User: The target is a UBC core domain-containing protein from Pentapetalae: MLLYLGLMIHHGMEFSEDYPNKPPTVRFVSRMFHPNIYADGSICLDILQNQWSPIYDVAAILTSIQSLLCDPNPNSPANSEAARMFSESKREYNRRVREVVEQSWTAD
The starting design is a 78-residue minibinder: NKKKIRKRIIEVLLDILIDALEKFIDKNEDSKRLKKEISELKSLVSRLRKARDDPEKVREILEELLDNLSKIDDIILQ

A model of the two together, with the target as the first chain:
């Protein structure tokens, strides 16, 4: 669970000209391995899409992303290999996440 | 202005990370299985708070944090 906290530091975040009326564009720029993160780094998270509210600030957005990284949503799979591995072997899942996080930090 | 936005994002992320680490430390402070790793984690959090305005130091501390957290995961998942 704690390995996911390191991943939050490497994501990129852009603010659109319409922020806060529209959600900012949030995309991981590093390679990710998580059930709810697409291969292009897009995040399957409702508050960044159809559940956006202008009252959400940067801290609320990042807290929601951190929560998703720690507690994958099985009802919104964006990466089926990661979702399968998370459900079948937490050890293999954590090892794969560790490998991806290490690559992300050295690739900067 | 991109540097200012990125710096603010990193500051918020560090606050979230530090808060989560401190909660984990509090929950596991009495663990005999994790005694060494928790002690190292406390030191890493202290260093991270002091270095939060130095991106190169933050990166170094986060690499050490990754190693420490990997050891913790190995112990818990045994």
């Amino acid at each position: 669970m704690l390995l996911y906290l390191g991943l939050m530091i490497h994501h990129g975040m852009e603010f659109s000209e319409d922020y806060p009326n529209k959600p900012p564009t949030v995309r991981f720029v590093s390679r990710m391995f998580h059930p709810n993160i697409y291969a292009d780094g897009s995040i399957c998270l409702d508050i960044l899409q159809n559940q956006w509210s202008p009252i959400y600030d940067v801290a609320a957005i990042l807290t929601s992303i951190q929560s998703l990284l720690c507690d994958p949503n099985p009802n919104s799979p964006a990466n089926s290999e990661a979702a399968r591995m998370f459900s079948e072997s937490k050890r293999e899942y954590n090892r794969r996440v560790r490998e991806v996080v290490e690559q992300s930090w050295t690739a900067d | 202005n991109k540097k200012k936005i990125r710096k603010r994002i990193i500051e918020v992320l560090l606050d979230i990370l530090i808060d989560a680490l401190e909660k984990f430390i509090d929950k596991n402070e009495d663990s005999k299985r994790l005694k060494k790793e928790i002690s190292e984690l406390k030191s890493l959090v202290s260093r991270l708070r002091k270095a939060r305005d130095d991106p190169e130091k933050v990166r170094e501390i986060l690499e050490e944090l990754l190693d420490n957290l990997s050891k913790i995961d190995d112990i818990i998942l045994q």
How does it sit?

Model: Every structure and binding outcome here is computed, not measured. I mark target residues as "target"; all others are the binder's. On helix 1, Val12, Leu13 and Ile16 surround target Leu62. On helix 3, Leu62, Glu63 and Leu66 meet target Trp105, while Leu69 covers target Leu2 and Leu3.

User: With Leu66Glu and Asp74Glu, does the binder become less sticky?

Model: Yes, it is predicted to be less sticky. Leu66 lies against target Leu3, Val101, Glu102 and Trp105, a mostly greasy patch whose acid may repel glutamate. The mutant has no reliable pose to confirm this.

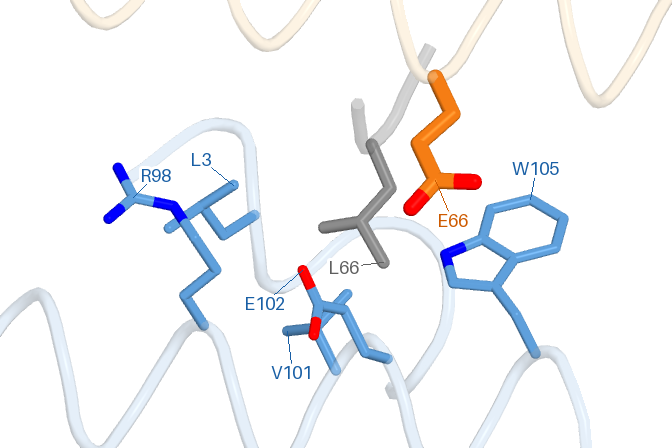
Leu66Glu is shown by target Val101, Glu102 and Trp105, with the old side chain gray, the new one orange and target residues blue. Throughout, dashed lines are the polar contacts of just the one model drawn; the discussion ignores those that don't recur across predictions.

User: Are Ile16Val, Leu62Phe and Asp73Pro deleterious to binding?

Model: Yes, deleterious in the prediction. Ile16 and Leu62 both contact the target, and proline may disrupt helix 3, but the mutant's placement is too uncertain to assign blame.

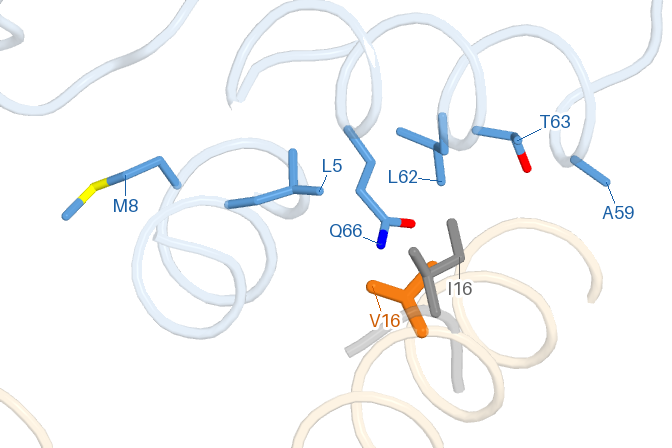
Ile16Val is shown near target Leu62, Thr63 and Gln66.

User: In what direction, if any, do Ile10Phe and Ala20Phe move binding?

Model: Predicted binding stays about level, so the start remains the current lead. Ile10 has no lasting contact and Ala20 only grazes target Leu5. Where the new rings sit is uncertain.

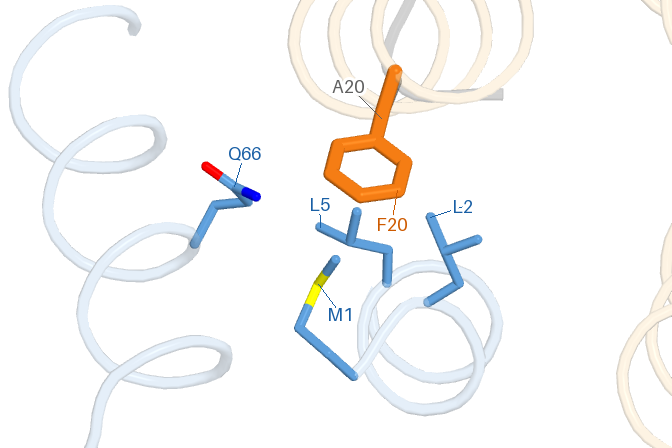
Ala20Phe is shown near target Leu2, Leu5 and Gln66.

User: Do Leu13Trp and Glu63Lys make the binder less sticky?

Model: No, it is predicted to be far stickier, and this becomes the current lead. Trp13 keeps leucine's contacts with target Ile9 and Leu62, reaches target Gln66 and Leu69, and hydrogen-bonds to the target Leu7 backbone. Lys63 rests on target Trp105, as glutamate does. The large ring plausibly fills its site better, though neither swap is tested alone.

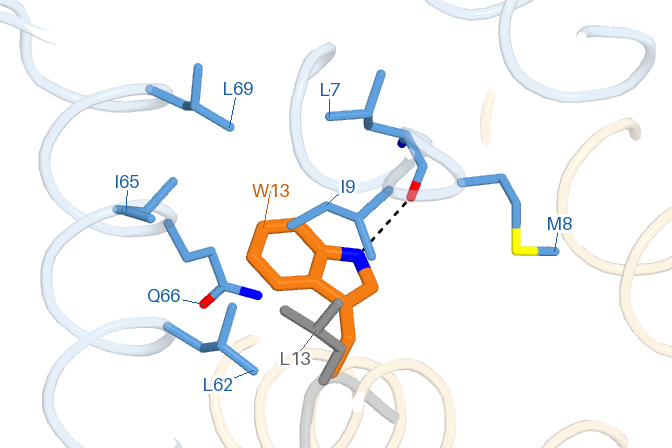
Leu13Trp is shown among target Leu7, Ile9, Leu62, Gln66 and Leu69.

User: Are Arg6Thr and Lys63Phe deleterious?

Model: Yes, predicted binding is far worse. Thr6 loses a marginal contact, while Phe63 touches target Trp105 and Thr106. Elsewhere, hydrogen bonds from Trp13 to target Leu7 and Asp73 to target Asn94 disappear, which may contribute.

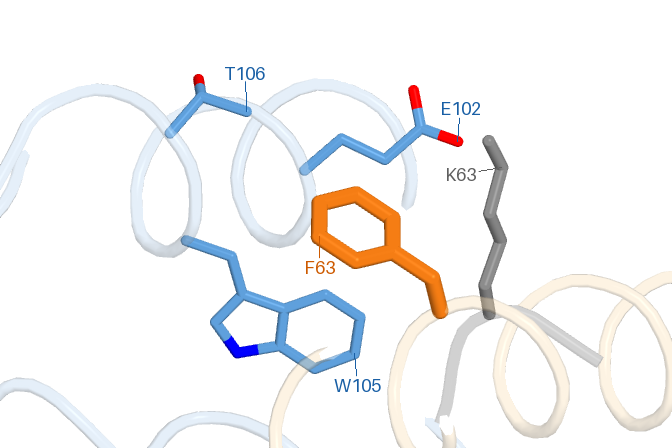
Lys63Phe is shown beside target Trp105 and Thr106.

User: Which way, if any, do Phe24Gln and Lys63Gln move binding?

Model: Sharply downward, as modelled. In the current lead, Phe24 covers target Leu2 and Lys63 lies on target Trp105. Polar glutamines may replace that packing poorly, but no dependable pose emerges.

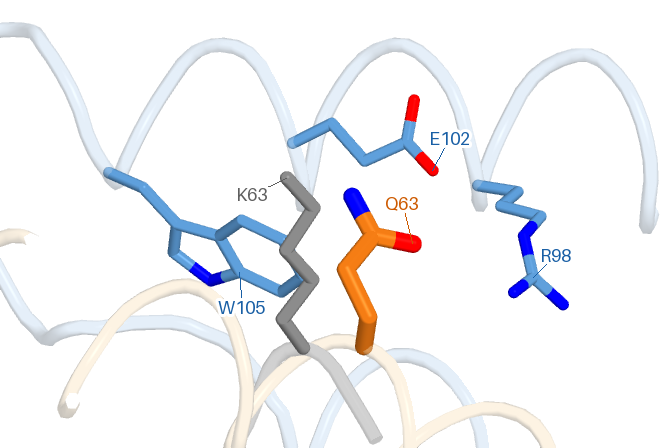
Lys63Gln is shown near target Glu102 and Trp105.

User: With Leu69Lys and Asp73Tyr, is the binder less sticky?

Model: Yes, it is predicted to be much less sticky. The binder shifts, and Lys69 abandons leucine's contacts with target Leu2 and Leu5, probably poor partners for a charge. Tyr73 hydrogen-bonds to target Glu102, replacing aspartate's bonds to target Leu2 and Asn94.

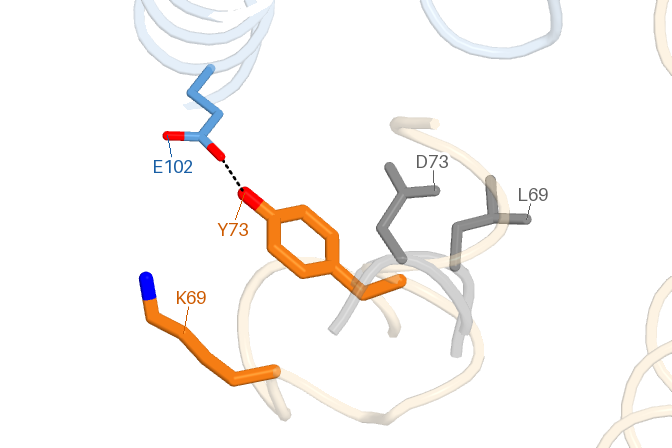
Asp73Tyr and Leu69Lys are shown with target Glu102, the old binder overlaid on the new pose.

User: Are Trp13Tyr, Leu66Val and Leu69Ile deleterious?

Model: Yes, strongly so in the prediction. Tyr13 hydrogen-bonds to the target backbone but loses target Leu62, Gln66 and Leu69, suggesting that such bonds cannot replace tryptophan's reach. Val66 also covers less than leucine, and Ile69 trades target Leu5 for target Leu3.

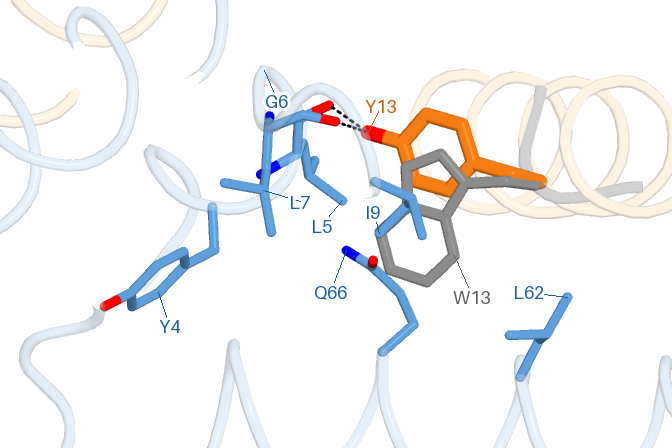
Trp13Tyr is shown with target Leu5, Leu7, Ile9 and Leu62.

User: In what direction, if any, do Trp13Phe, Leu66Thr and Asp73Glu move binding?

Model: Far downward, as computed. Phe13 touches target Met8 and Ile9 but misses the helix bearing target Leu62, again pointing to ring size. Thr66 hydrogen-bonds to target Trp105 but packs less widely, and Glu73 keeps the bond to target Leu2 while losing target Asn94.

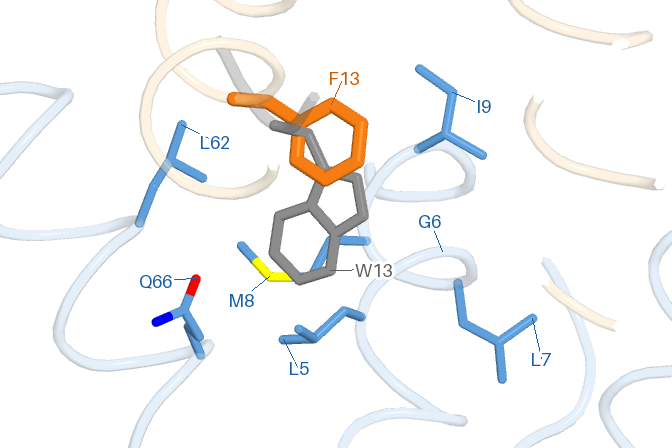
Trp13Phe is shown with target Met8, Ile9 and Leu62.

User: Do Arg8Tyr and Asp73Glu leave the binder less sticky?

Model: No, it is predicted to be stickier, and both join the current lead. Tyr8 meets target Val58, where arginine has no stable contact. Glu73 retains hydrogen bonds to target Asn94 and the target Leu2 backbone, and its longer chain also touches target Met1 and Leu3. Either gain could matter.

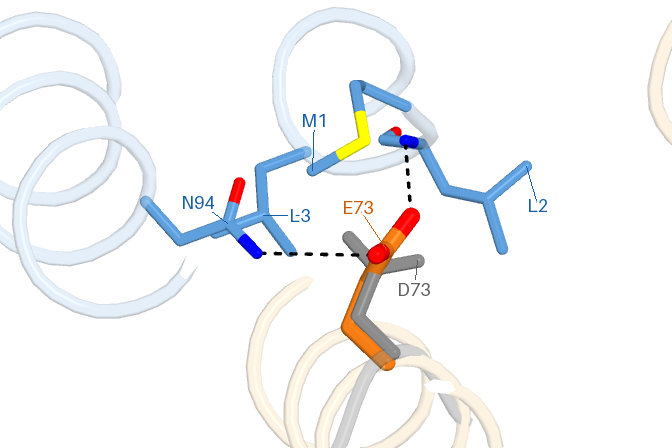
Asp73Glu is shown among target Met1, Leu2, Leu3 and Asn94.

User: Are Ile16Val, Ser31Asn and Leu66Thr deleterious?

Model: No, they are predicted to be advantageous, and all carry forward. Val16 keeps isoleucine's partners, target Leu62, Thr63 and Gln66, while loop residue 31 stays off the interface. Thr66 retains only target Arg98 and Trp105. Val12 gains target Val58, but Trp13 loses its hydrogen bond, so the contacts do not clearly explain the improvement.

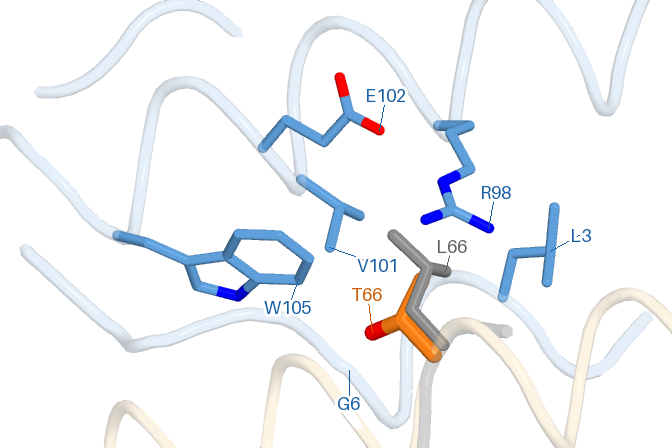
Leu66Thr is shown with target Arg98, Val101 and Trp105.

User: Which way, if any, do Leu62Pro and Leu77Tyr move binding?

Model: Downward, in the prediction. Pro62 keeps target Met8 and adds target Trp105, but may distort helix 3, since Arg59 lets go of that tryptophan. Tyr77 exchanges target Lys90 and Arg91 for target Met1.

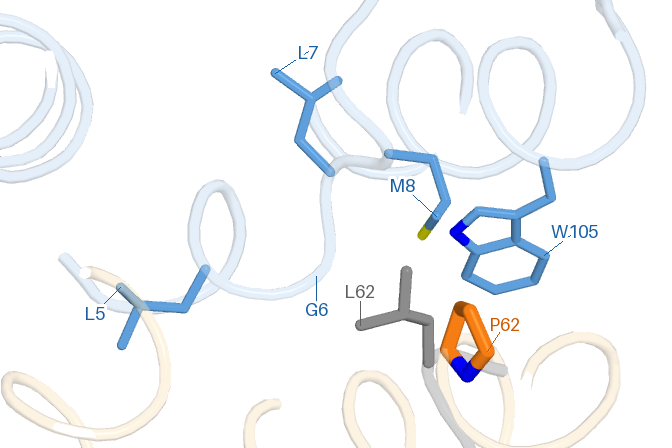
Leu62Pro is shown near target Met8 and Trp105.

User: With Ala20Tyr, Thr66Glu and Glu73Met, does the binder become less sticky?

Model: Yes, far less sticky as modelled. The pose moves, Tyr20 reaches target Leu2, and Arg59 and Lys63 leave target Trp105, though Glu66 still touches it. Met73 cannot reproduce glutamate's hydrogen bonds, a plausible part of the cost.

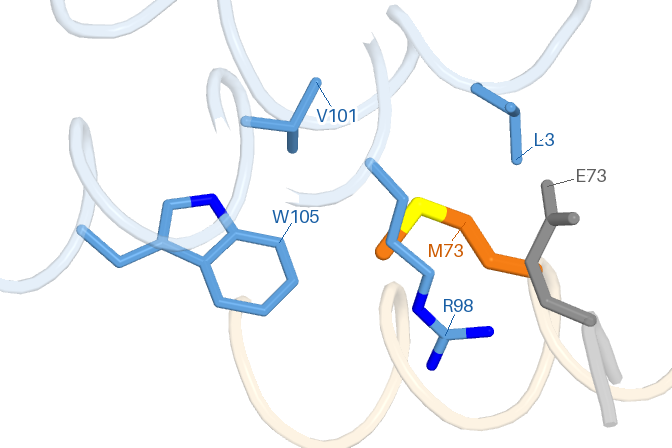
Glu73Met is shown with target Leu3, Val101 and Trp105, the old binder overlaid on the new pose.

User: Are Leu17Lys and Asp67Lys deleterious?

Model: No, they are predicted to be roughly neutral, and the current lead stands. Lys17 still lies on target Leu5 and adds hydrogen bonds to the backbone of target Leu5 and Leu7. Lys67 forfeits aspartate's salt bridge with target Arg98, so gains and losses may cancel.

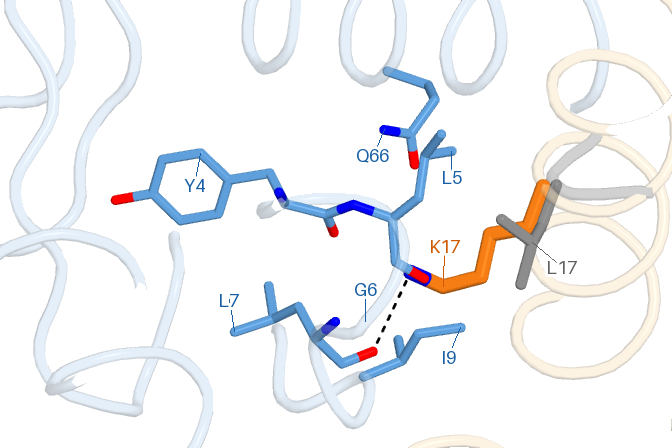
Leu17Lys is shown beside target Leu5 and Leu7.

User: In what direction, if any, do Val12Asn, Val16Gln and Ser70Tyr move binding?

Model: Predicted binding moves downward. Asn12 loses target Val58, Gln16 adds hydrogen bonds to target Ala59 and Thr63, and Tyr70 replaces serine's bond to target Arg98 with packing. Burying polar amides against target Leu62 may cost more than the new bonds repay.

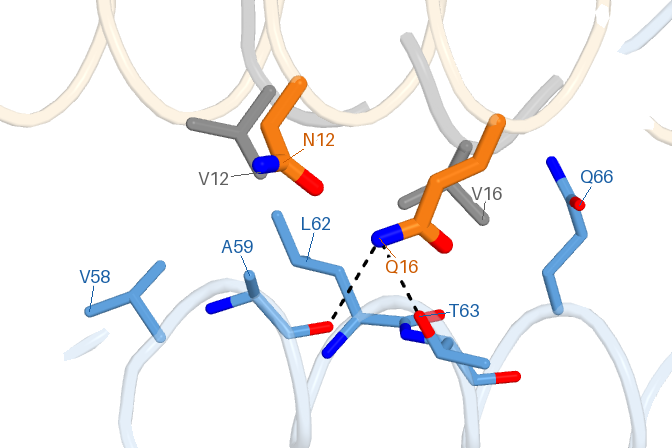
Val16Gln and Val12Asn are shown along target Val58, Ala59, Leu62 and Thr63.

User: Do Val12Ile and Trp13Leu make the binder less sticky?

Model: Yes, it is predicted to be much less sticky. Ile12 keeps valine's partners, whereas Leu13 loses target Gln66 and Leu69. Removing the large ring is the likelier cause, though it is not isolated.

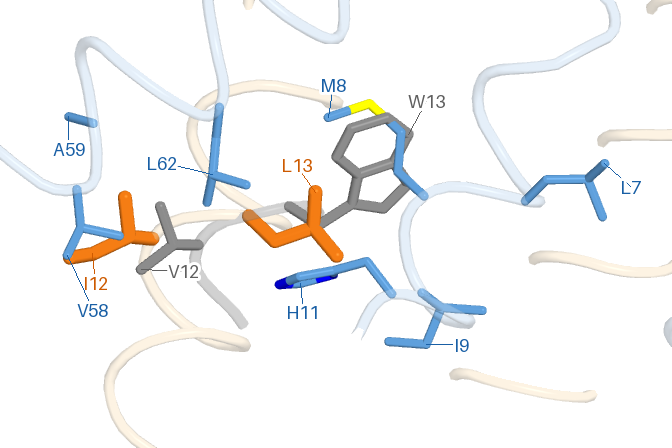
Trp13Leu and Val12Ile are shown with target Ile9, Val58 and Leu62.

User: Are Arg59Asn, Leu65Arg and Asp74Leu deleterious?

Model: Yes, severely so in the prediction. Arg59 lies against target Trp105 and bonds to its backbone, while Leu65 and Asp74 only brush the target. Asparagine may be too short, but without a trustworthy pose that remains a guess.

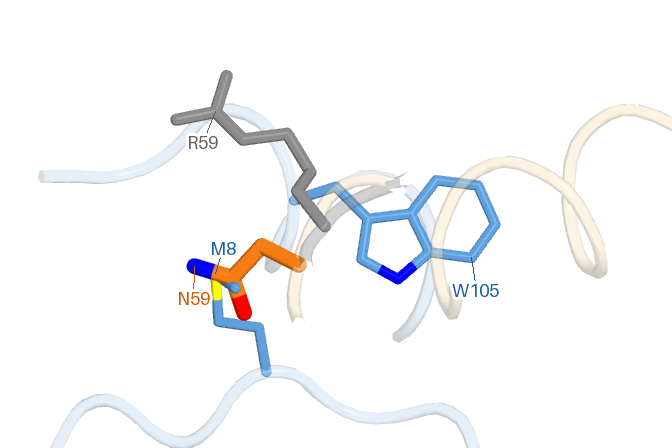
Arg59Asn is shown with target Met8 and Trp105, the mutant overlaid on the earlier pose.

User: Which way, if any, do Asp67Tyr and Glu73Leu move binding?

Model: Steeply downward, as computed. Tyr67 loses the salt bridge to target Arg98. Leu73 still touches target Leu2 and Leu3 but lacks glutamate's hydrogen bonds, suggesting that packing alone is insufficient there.

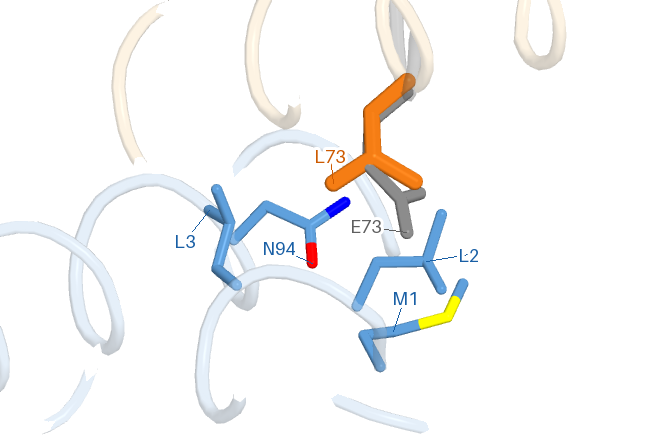
Glu73Leu is shown with target Leu2, Leu3 and Asn94.

User: Which design comes out best overall?

Model: The one carrying Arg8Tyr, Leu13Trp, Ile16Val, Ser31Asn, Glu63Lys, Leu66Thr and Asp73Glu. It has a confidently modelled interface and is predicted to bind far better than the start.
Its sequence is: NKKKIRKYIIEVWLDVLIDALEKFIDKNEDNKRLKKEISELKSLVSRLRKARDDPEKVREILKELTDNLSKIEDIILQ

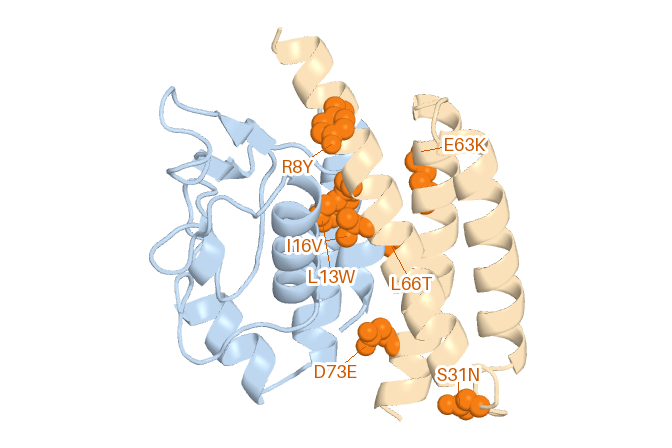
The final complex is shown with the target pale blue, the binder pale orange and side chains that differ from the start as orange spheres.

User: What does this target want from a binder?

Model: Because the swaps come in groups, each position's preference is an inference. On helix 1, the predictions favor tryptophan at 13, spanning target Ile9, Leu62, Gln66 and Leu69; its reach seems to matter more than its hydrogen bond. Small nonpolar residues at 12 and 16 flank it, with Tyr8 on target Val58 and Phe24 on target Leu2.

On helix 3, they favor an acidic side chain at 73 that accepts hydrogen bonds from target Asn94 and the target Leu2 backbone, leucine at 69, and the long chains of Arg59 and Lys63 against target Trp105. Threonine suffices at 66, and the Asp67 salt bridge appears tradable. They disfavor smaller residues at 13, amides at 12 and 16, charges at 66 or 69, nonpolar residues at 73, and proline within helix 3.